# A nanobody against PhnB protein

The target was PhnB protein, or possibly one domain of it, and the binder was a 118-residue nanobody, numbered here sequentially along its chain.

Target sequence: MKRIDAYLFFENECREAMTFYQQCLGGDLSLMPMGESAVADQMPADKKDLIMHSSLINGGVILHGADNCMGNTLVKGKTMALSLNCSSDEELHDIYNKLSAGGTATHTPRVEFWGDTFGMLTDKFGVDWMLSYRPQE

Starting nanobody: QVQLVESGGGLVQAGGSLRLSCAASRSIISLYSTGWYRQAPGKQRELVADIDIVDDTDYADSVKGRFTIARDNAKNTAYLQMNSLKPEDTAVYYCNARLSSRFRLDLWGQGTQVTVSS

Structure prediction before any mutation:
């Protein structure tokens, strides 16, 4: 057992969303469109630009994404969020401001009773985030 | 189409070294976990070494300390450095690339022969 990775699905916004996450989080982004993949011959011509698989990697941040090509409508529930553990208060506020752009700041960053700086947001692609920073002594 | 091409195999004396290369025809190595497998005559194919998308590596016990897997995303190539080769390392070596996607998209090379003489 090595790790759990986050895998996000989009109707058709994967390239835009993953590019946005690279701008917010930094790191190396790689994208594989359907038309450049082993499944290209099975895809209609109008779906060859959809993303079959993508990865954003920045140290311990590993985020994958793909577009929905299966004909099923995606249904977003309320049972999942991405929890980002930040290395500083400054990093938390910077990333929070970037991720929340065009979205909803559901809990503006503040120091909570347990001592961490904590914030929550829904980004413009509908992904829920929690950001946390635990100060060193 | 995406293809994997192995190179660097050959005949070498025991104690020698070889470096195997696995070149992809498109820019895919950065998205794939890449592994080297080998198959000796009359034996099952076995994992030799693996490197994932965050450069975490695994090795078979029989090759630990002698073999090193690496990848170069800019050259779209993975490598297996094989040192202190033994006759029991004689096999056909295969490159494999595997995605962590809901499509099962494994790629295999054709294999390269490594022969280690006594």
């Amino acid at each position: 057992m090595k790790r759990i990775d986050a895998y996000l699905f989009f109707e058709n916004e994967c390239r835009e969303a993953m590019t946005f996450y690279q701008q917010c989080l930094g790191g190396d982004l790689s994208l594989m469109p359907m038309g450049e993949s082993a499944v290209a011959d099975q895809m209609p011509a109008d779906k060859k630009d959809l993303i079959m698989h993508s990865s954003l990697i920045n140290g311990g941040v590993i985020l994958h994404g793909a577009d929905n090509c299966m004909g099923n409508t995606l249904v977003k529930g309320k049972t999942m969020a991405l929890s980002l553990n930040c290395s500083s208060d400054e990093e938390l506020h910077d990333i929070y401001n970037k991720l929340s752009a065009g979205g909803t700041a559901t809990h503006t960053p503040r120091v909570e009773f347990w001592g961490d700086t904590f914030g929550m947001l829904t980004d413009k692609f509908g992904v829920d985030w929690m950001l946390s920073y635990r100060p060193q002594e | 189409q995406v293809q994997l091409v192995e190179s660097g195999g050959g005949l070498v004396q025991a104690g020698g070294s070889l470096r195997l290369s696995c070149a992809a025809s498109r820019s895919i190595i950065s998205l794939y976990s890449t592994g080297w497998y080998r198959q000796a005559p009359g034996k099952q194919r076995e994992l030799v070494a693996d490197i994932d998308i965050v450069d975490d590596t695994d090795y078979a016990d029989s090759v630990k300390g002698r073999f090193t897997i690496a990848r170069d995303n800019a050259k779209n190539t993975a490598y297996l450095q094989m040192n202190s080769l033994k006759p029991e390392d004689t096999a056909v070596y295969y490159c494999n690339a595997r995605l962590s996607s809901r499509f099962r998209l494994d790629l295999w090379g054709q294999g390269t022969q490594v022969t280690v003489s006594s």

The starting design met the target with all three binding loops. In CDR1, L31 lay across the target's strand residues S30, M32, H53, S54 and S55. In CDR2, I53 and V54 rested on the target's I57, while D52, D56 and D58 formed salt bridges with its R3 and K2. CDR3 reached the target's F9, V39, M52, H53, C69 and M70.

All structures were computer models, and every effect on binding was predicted from them rather than measured. Each variant was built on the best design so far, called the baseline, and compared with it.

## 1. I28→V and S100→H

The binder's I28, in CDR1, lay against the target's M32, while S100, in CDR3, grazed Y7 and H53. With I28→V and S100→H, the target was predicted to find the nanobody a tighter partner, and this variant became the baseline.

V28 only brushed M32, and H100 remained as peripheral as the serine. The binder's framework V2 gained the target's S37, while its Y32 drew back from M32. These shifts did not clearly explain the gain.

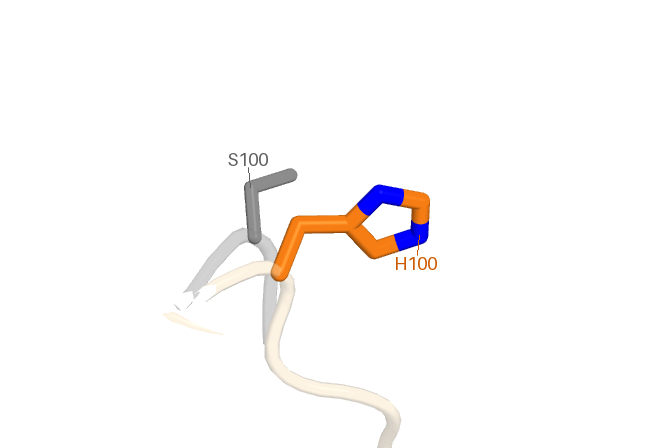
S100→H, with no target residue near enough to draw; close-ups show old side chains in gray, new ones in orange and target residues in blue. Dashes in these pictures mark polar contacts in a single prediction; the text goes by what most predictions agree on, which may be fewer bonds.

## 2. L31→F and R102→L

The binder's L31 sat among the target's S30–M32 and H53–S55, and R102 touched F9 and M70. Modelled binding of the variant with L31→F and R102→L was much weaker than the baseline's.

No reliable pose emerged. A rigid ring may have fitted the leucine's site poorly, or position 102 may have missed its polar end.

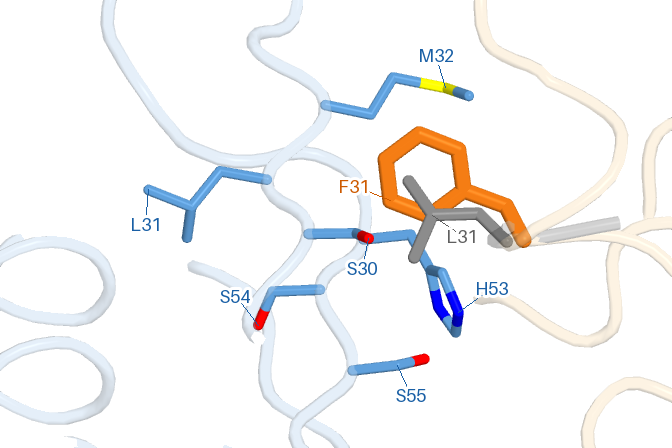
L31→F with the target's S30–M32 and H53–S55.

## 3. L31→I and I53→K

The binder's L31 spanned two target strands, and I53, in CDR2, leaned on the target's I57. Swapping in L31→I and I53→K left a far weaker predicted binder.

Its placement was uncertain. Isoleucine branches closer to the backbone than leucine, and lysine brought charge to a nonpolar contact, so either could have been responsible.

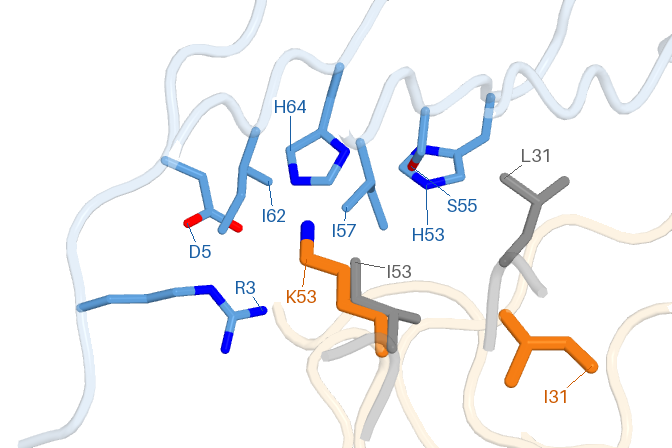
L31→I and I53→K laid onto the earlier design's pose, with target residues including R3, H53, S55 and I57.

## 4. L31→F and D56→L

Besides L31 at its strand site, this variant altered the binder's D56, which paired with the target's K2. According to the prediction, L31→F with D56→L made the nanobody worse at holding the target.

The model settled on no convincing arrangement. Leucine could not keep the salt bridge, and this second setback involving F31 cast suspicion on the ring without isolating it.

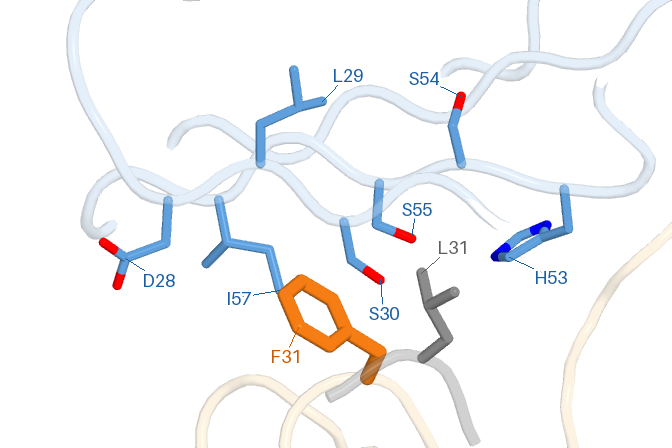
L31→F with target residues including S30, H53, S55 and I57.

## 5. Y32→F and S33→T

In CDR1, Y32 skimmed the target's M32 and M52, and S33 had no lasting contact. Together, Y32→F and S33→T strengthened predicted binding, and both were carried into the new baseline.

F32 packed against M32, while T33 stayed clear of the target. The binder's L105 shifted from the target's V39 to A38. Shedding the hydroxyl may have let the ring settle against methionine, though threonine could have helped by shaping the loop.

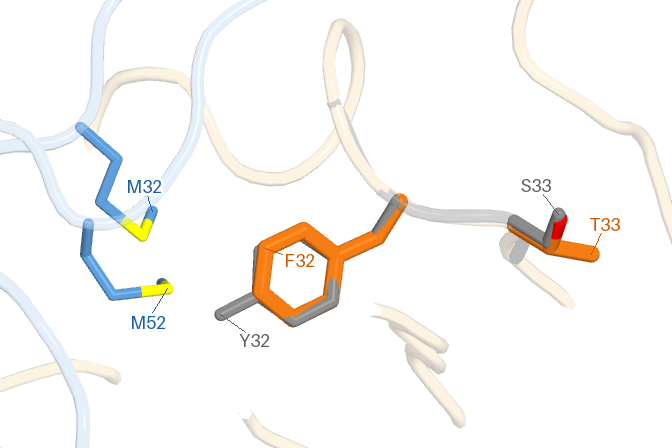
Y32→F and S33→T with the target's M32 and M52.

## 6. L31→Q and R102→A

The binder's L31 covered the target's S30, M32 and H53–S55, and R102 rested on F9. With L31→Q and R102→A, the computed association was strongly disfavored relative to the baseline.

Q31 kept S30 and M32 but lost H53–S55, and A102 made no stable contact. The hydrogen bond between the two chains' S30 residues also vanished. Stripping packing from two sites probably outweighed the contacts gained elsewhere in CDR3.

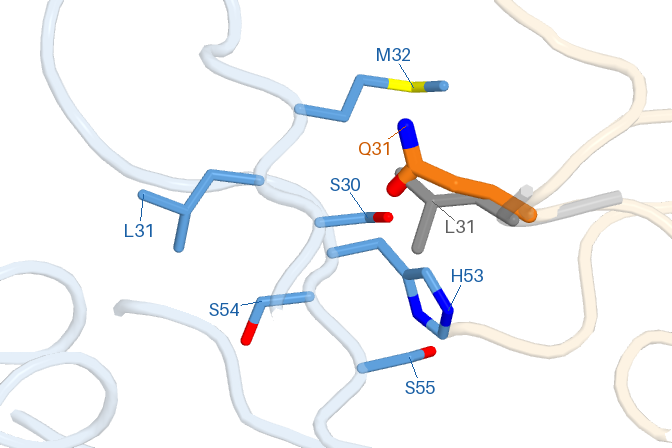
L31→Q with the target's S30–M32 and H53–S55.

## 7. S27→R and L105→N

The binder's S27 hydrogen-bonded to the backbone of the target's L31, and L105, in CDR3, packed against A38 and M52. Given S27→R and L105→N, the target was expected to find the nanobody a much looser partner.

R27 found no consistent contact, and N105 scarcely reached A38 and M52. Losing both a hydrogen bond and a nonpolar contact was the likely cost.

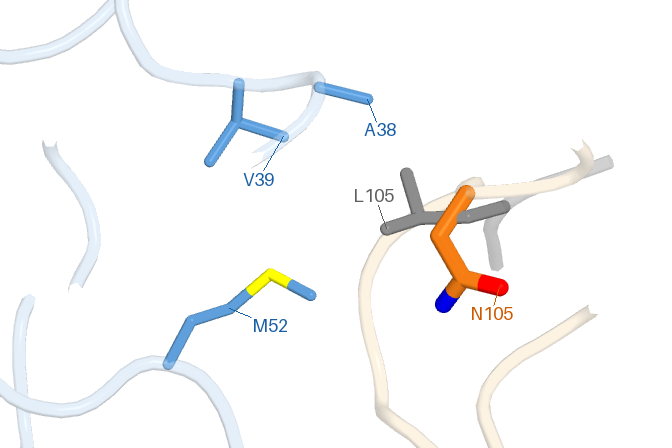
L105→N with the target's A38, V39 and M52.

## 8. F32→M and I53→V

The binder's F32 and I53 lay on the target's M32 and I57, respectively. For the variant with F32→M and I53→V, predicted binding fell below the baseline's.

V53 still reached I57, but the new methionine did not stay on the target, whose M32 now met the binder's V28 and L99. A flexible chain may have been a poor substitute for a flat ring, although the smaller valine could have contributed.

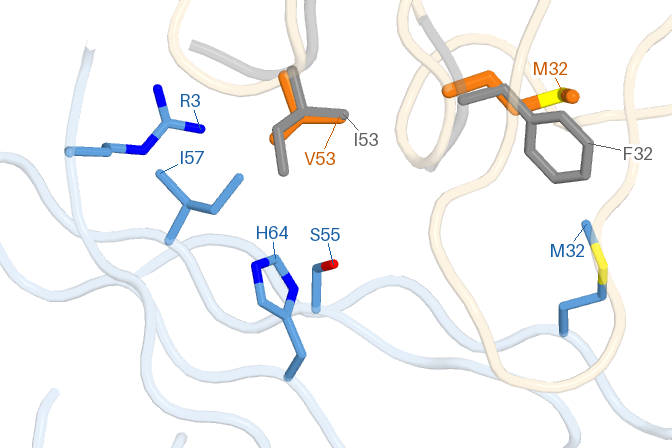
F32→M and I53→V with target residues including M32 and I57.

## 9. S101→F and R102→H

In CDR3, S101 and R102 touched the target's Y7 and F9, respectively. Swapping in S101→F and R102→H left an about equally good binder in the model, and the baseline was kept.

F101 reached the target's Y7, H53 and H64, and H102 met Y7 and F9. However, the binder's L99 lost M52, and F103 exchanged M34 and V39 for H53. The new packing seemed to be offset by losses next door.

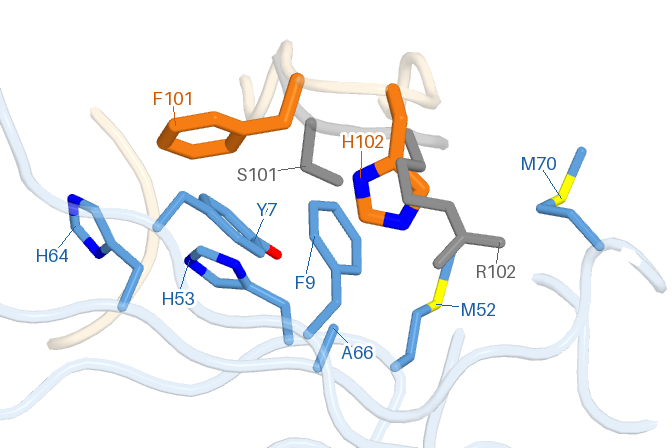
S101→F and R102→H with target residues including Y7, F9, H53 and H64.

## 10. S101→Y and L105→Y

The binder's S101 rested on the target's Y7, and L105 on A38 and M52. By the prediction, S101→Y with L105→Y made the nanobody worse at holding the target.

Both tyrosines added packing and hydrogen bonds, Y101 bonding to the target's H64 and Y105 to the A38 backbone. Yet the binder's V2, L99 and F103 lost the target's S37, M52 and M34, respectively. The bulky rings may have displaced their neighbors.

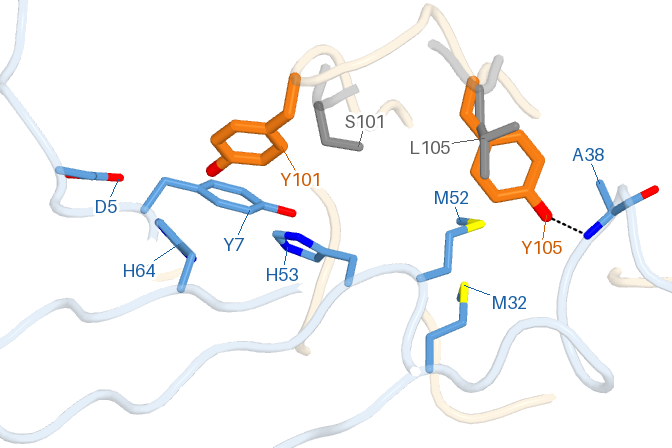
S101→Y and L105→Y with target residues including Y7, A38, M52 and H64.

## 11. V54→H and R102→V

The binder's V54 nestled among the target's R3, I57 and I62, while R102 lay on F9. The predicted effect of V54→H and R102→V was to weaken binding sharply.

No trustworthy complex resulted. Histidine may have been too large and polar beside two isoleucines, and valine offered neither arginine's reach nor its polar tip.

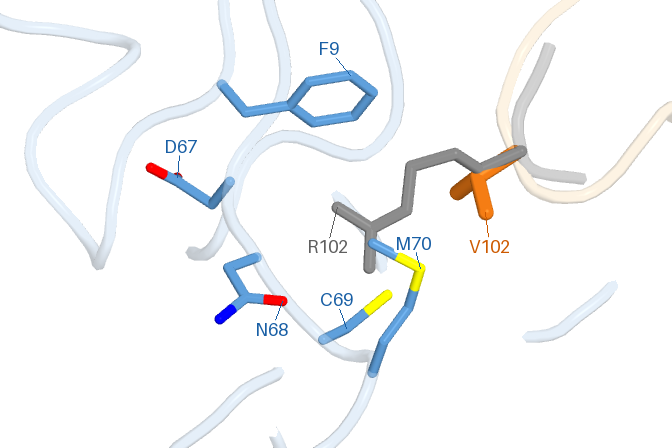
R102→V with the target's F9 and D67–M70.

## 12. F32→I and D52→E

The binder's F32 contacted the target's M32, and D52 formed a salt bridge with R3. With F32→I and D52→E, the modelled association was far less favorable than the baseline's.

The binding geometry was left unresolved. Glutamate kept the charge but may have misplaced it, while isoleucine removed the aromatic face from beside M32.

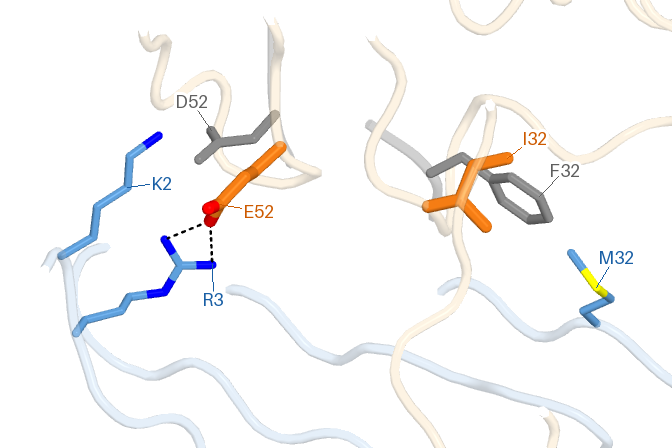
F32→I and D52→E with the target's K2, R3 and M32.

## 13. F32→L and L105→D

The binder's F32 and L105 covered the target's M32, A38 and M52 between them. With F32→L and L105→D built in, the target was predicted to find a much looser partner.

This variant could not be placed with confidence. Aspartate would be costly to bury against alanine and methionine, and position 32 had again lost its ring.

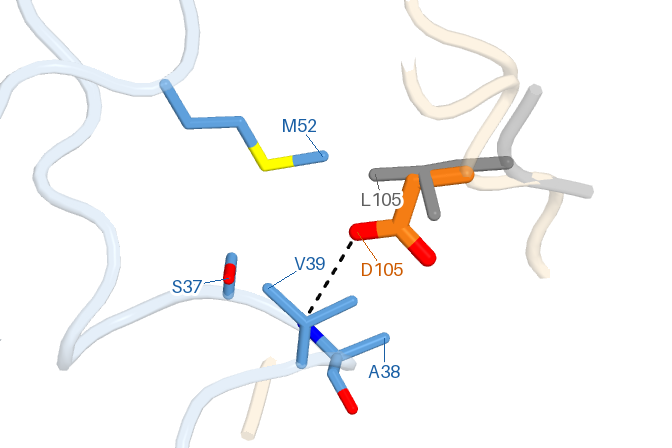
L105→D with the target's S37–V39 and M52.

## 14. D56→R and L99→V

The binder's D56 paired with the target's K2, and L99, in CDR3, lay on M52 and H53. Computed binding for the variant with D56→R and L99→V was far weaker than the baseline's.

No dependable pose was found. Arginine presumably turned attraction to K2 into repulsion, and valine may have been too short to replace leucine.

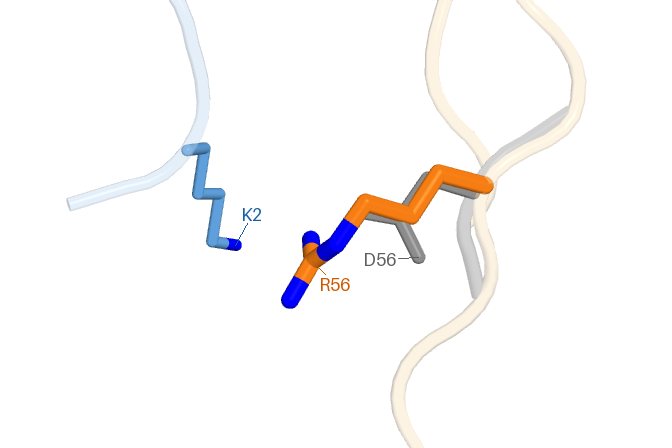
D56→R with the target's K2.

## 15. S27→T and L99→T

The binder's S27 bonded to the target's L31 backbone, and L99 packed against M52 and H53. Swapping in S27→T and L99→T left a weaker predicted binder.

T27 lost the hydrogen bond despite keeping a hydroxyl and merely grazed the target's M32, while T99 only brushed H53. Both sites appeared sensitive to side-chain shape, though their effects could not be separated.

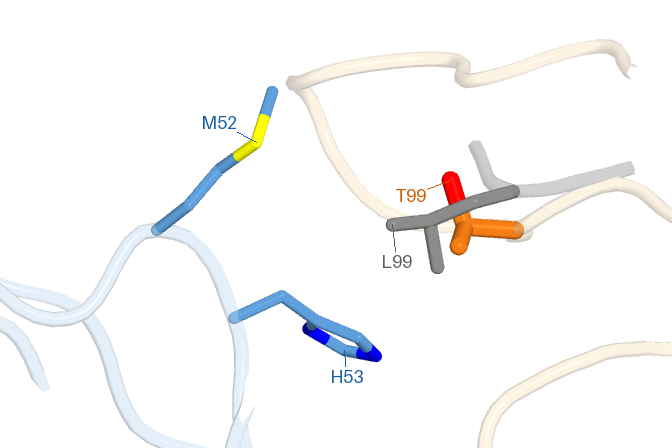
L99→T with the target's M52 and H53.

## 16. H100→S and R102→Q

The binder's H100 had no persistent target contact, and R102 rested on the target's F9. According to the prediction, H100→S with R102→Q made the nanobody better at holding the target, and this variant became the baseline.

The restored S100 stayed off the target. Q102 kept F9 and added hydrogen bonds to the backbone of M52 and D67, while the binder's F103 regained M70. Glutamine's amide, able to donate and accept hydrogen bonds, offered a plausible explanation, although the reversion may also have helped.

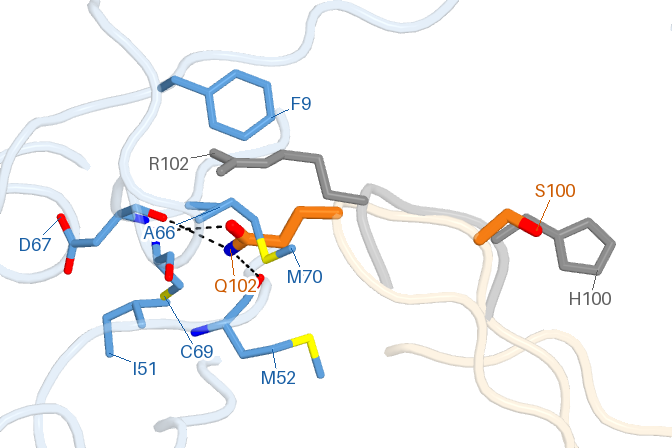
H100→S and R102→Q with target residues including F9, M52, D67 and M70.

## The resulting design

Variant 16 was the best overall, differing from the start by I28→V, Y32→F, S33→T and R102→Q. It was predicted to bind far better than the starting design, with moderate confidence in the modelled interface.

Final nanobody: QVQLVESGGGLVQAGGSLRLSCAASRSVISLFTTGWYRQAPGKQRELVADIDIVDDTDYADSVKGRFTIARDNAKNTAYLQMNSLKPEDTAVYYCNARLSSQFRLDLWGQGTQVTVSS

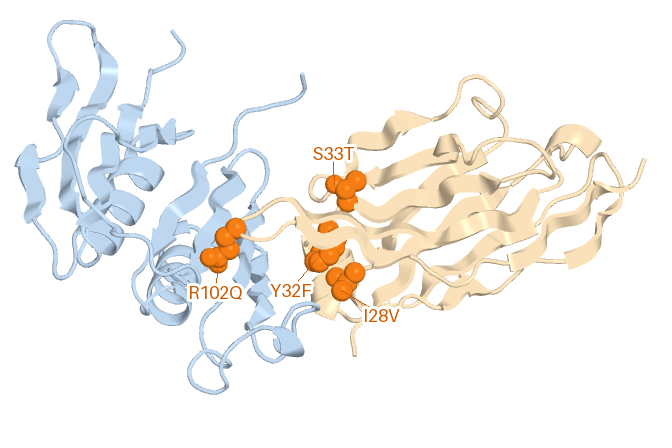
The whole final complex, with the target in pale blue, the binder in pale orange and side chains that differ from the start as orange spheres.

## What the target wanted

Because swaps came in pairs, preferences at single positions remained inferences. In CDR1, the predictions favored leucine at 31 across the target's strands, phenylalanine at 32 against M32, and serines at 27 and 30 for hydrogen bonding. In CDR2, they favored compact nonpolar residues at 53 and 54 near the target's I57 and I62, with aspartates at 52, 56 and 58 facing R3 and K2.

In CDR3, the favored design kept leucines at 99 and 105 and phenylalanine at 103 on the surface around the target's M52, A38 and V39. Position 102 appeared to suit a side chain with reach and a polar end, with glutamine both touching the target's F9 and bonding to its backbone.

The predictions disfavored variants that replaced L31, removed the ring at 32, altered D52 or D56, shortened L99, or put polar groups at nonpolar contacts. Large rings at 101 and 105 added contacts without a predicted gain, suggesting that this target rewarded fit over bulk.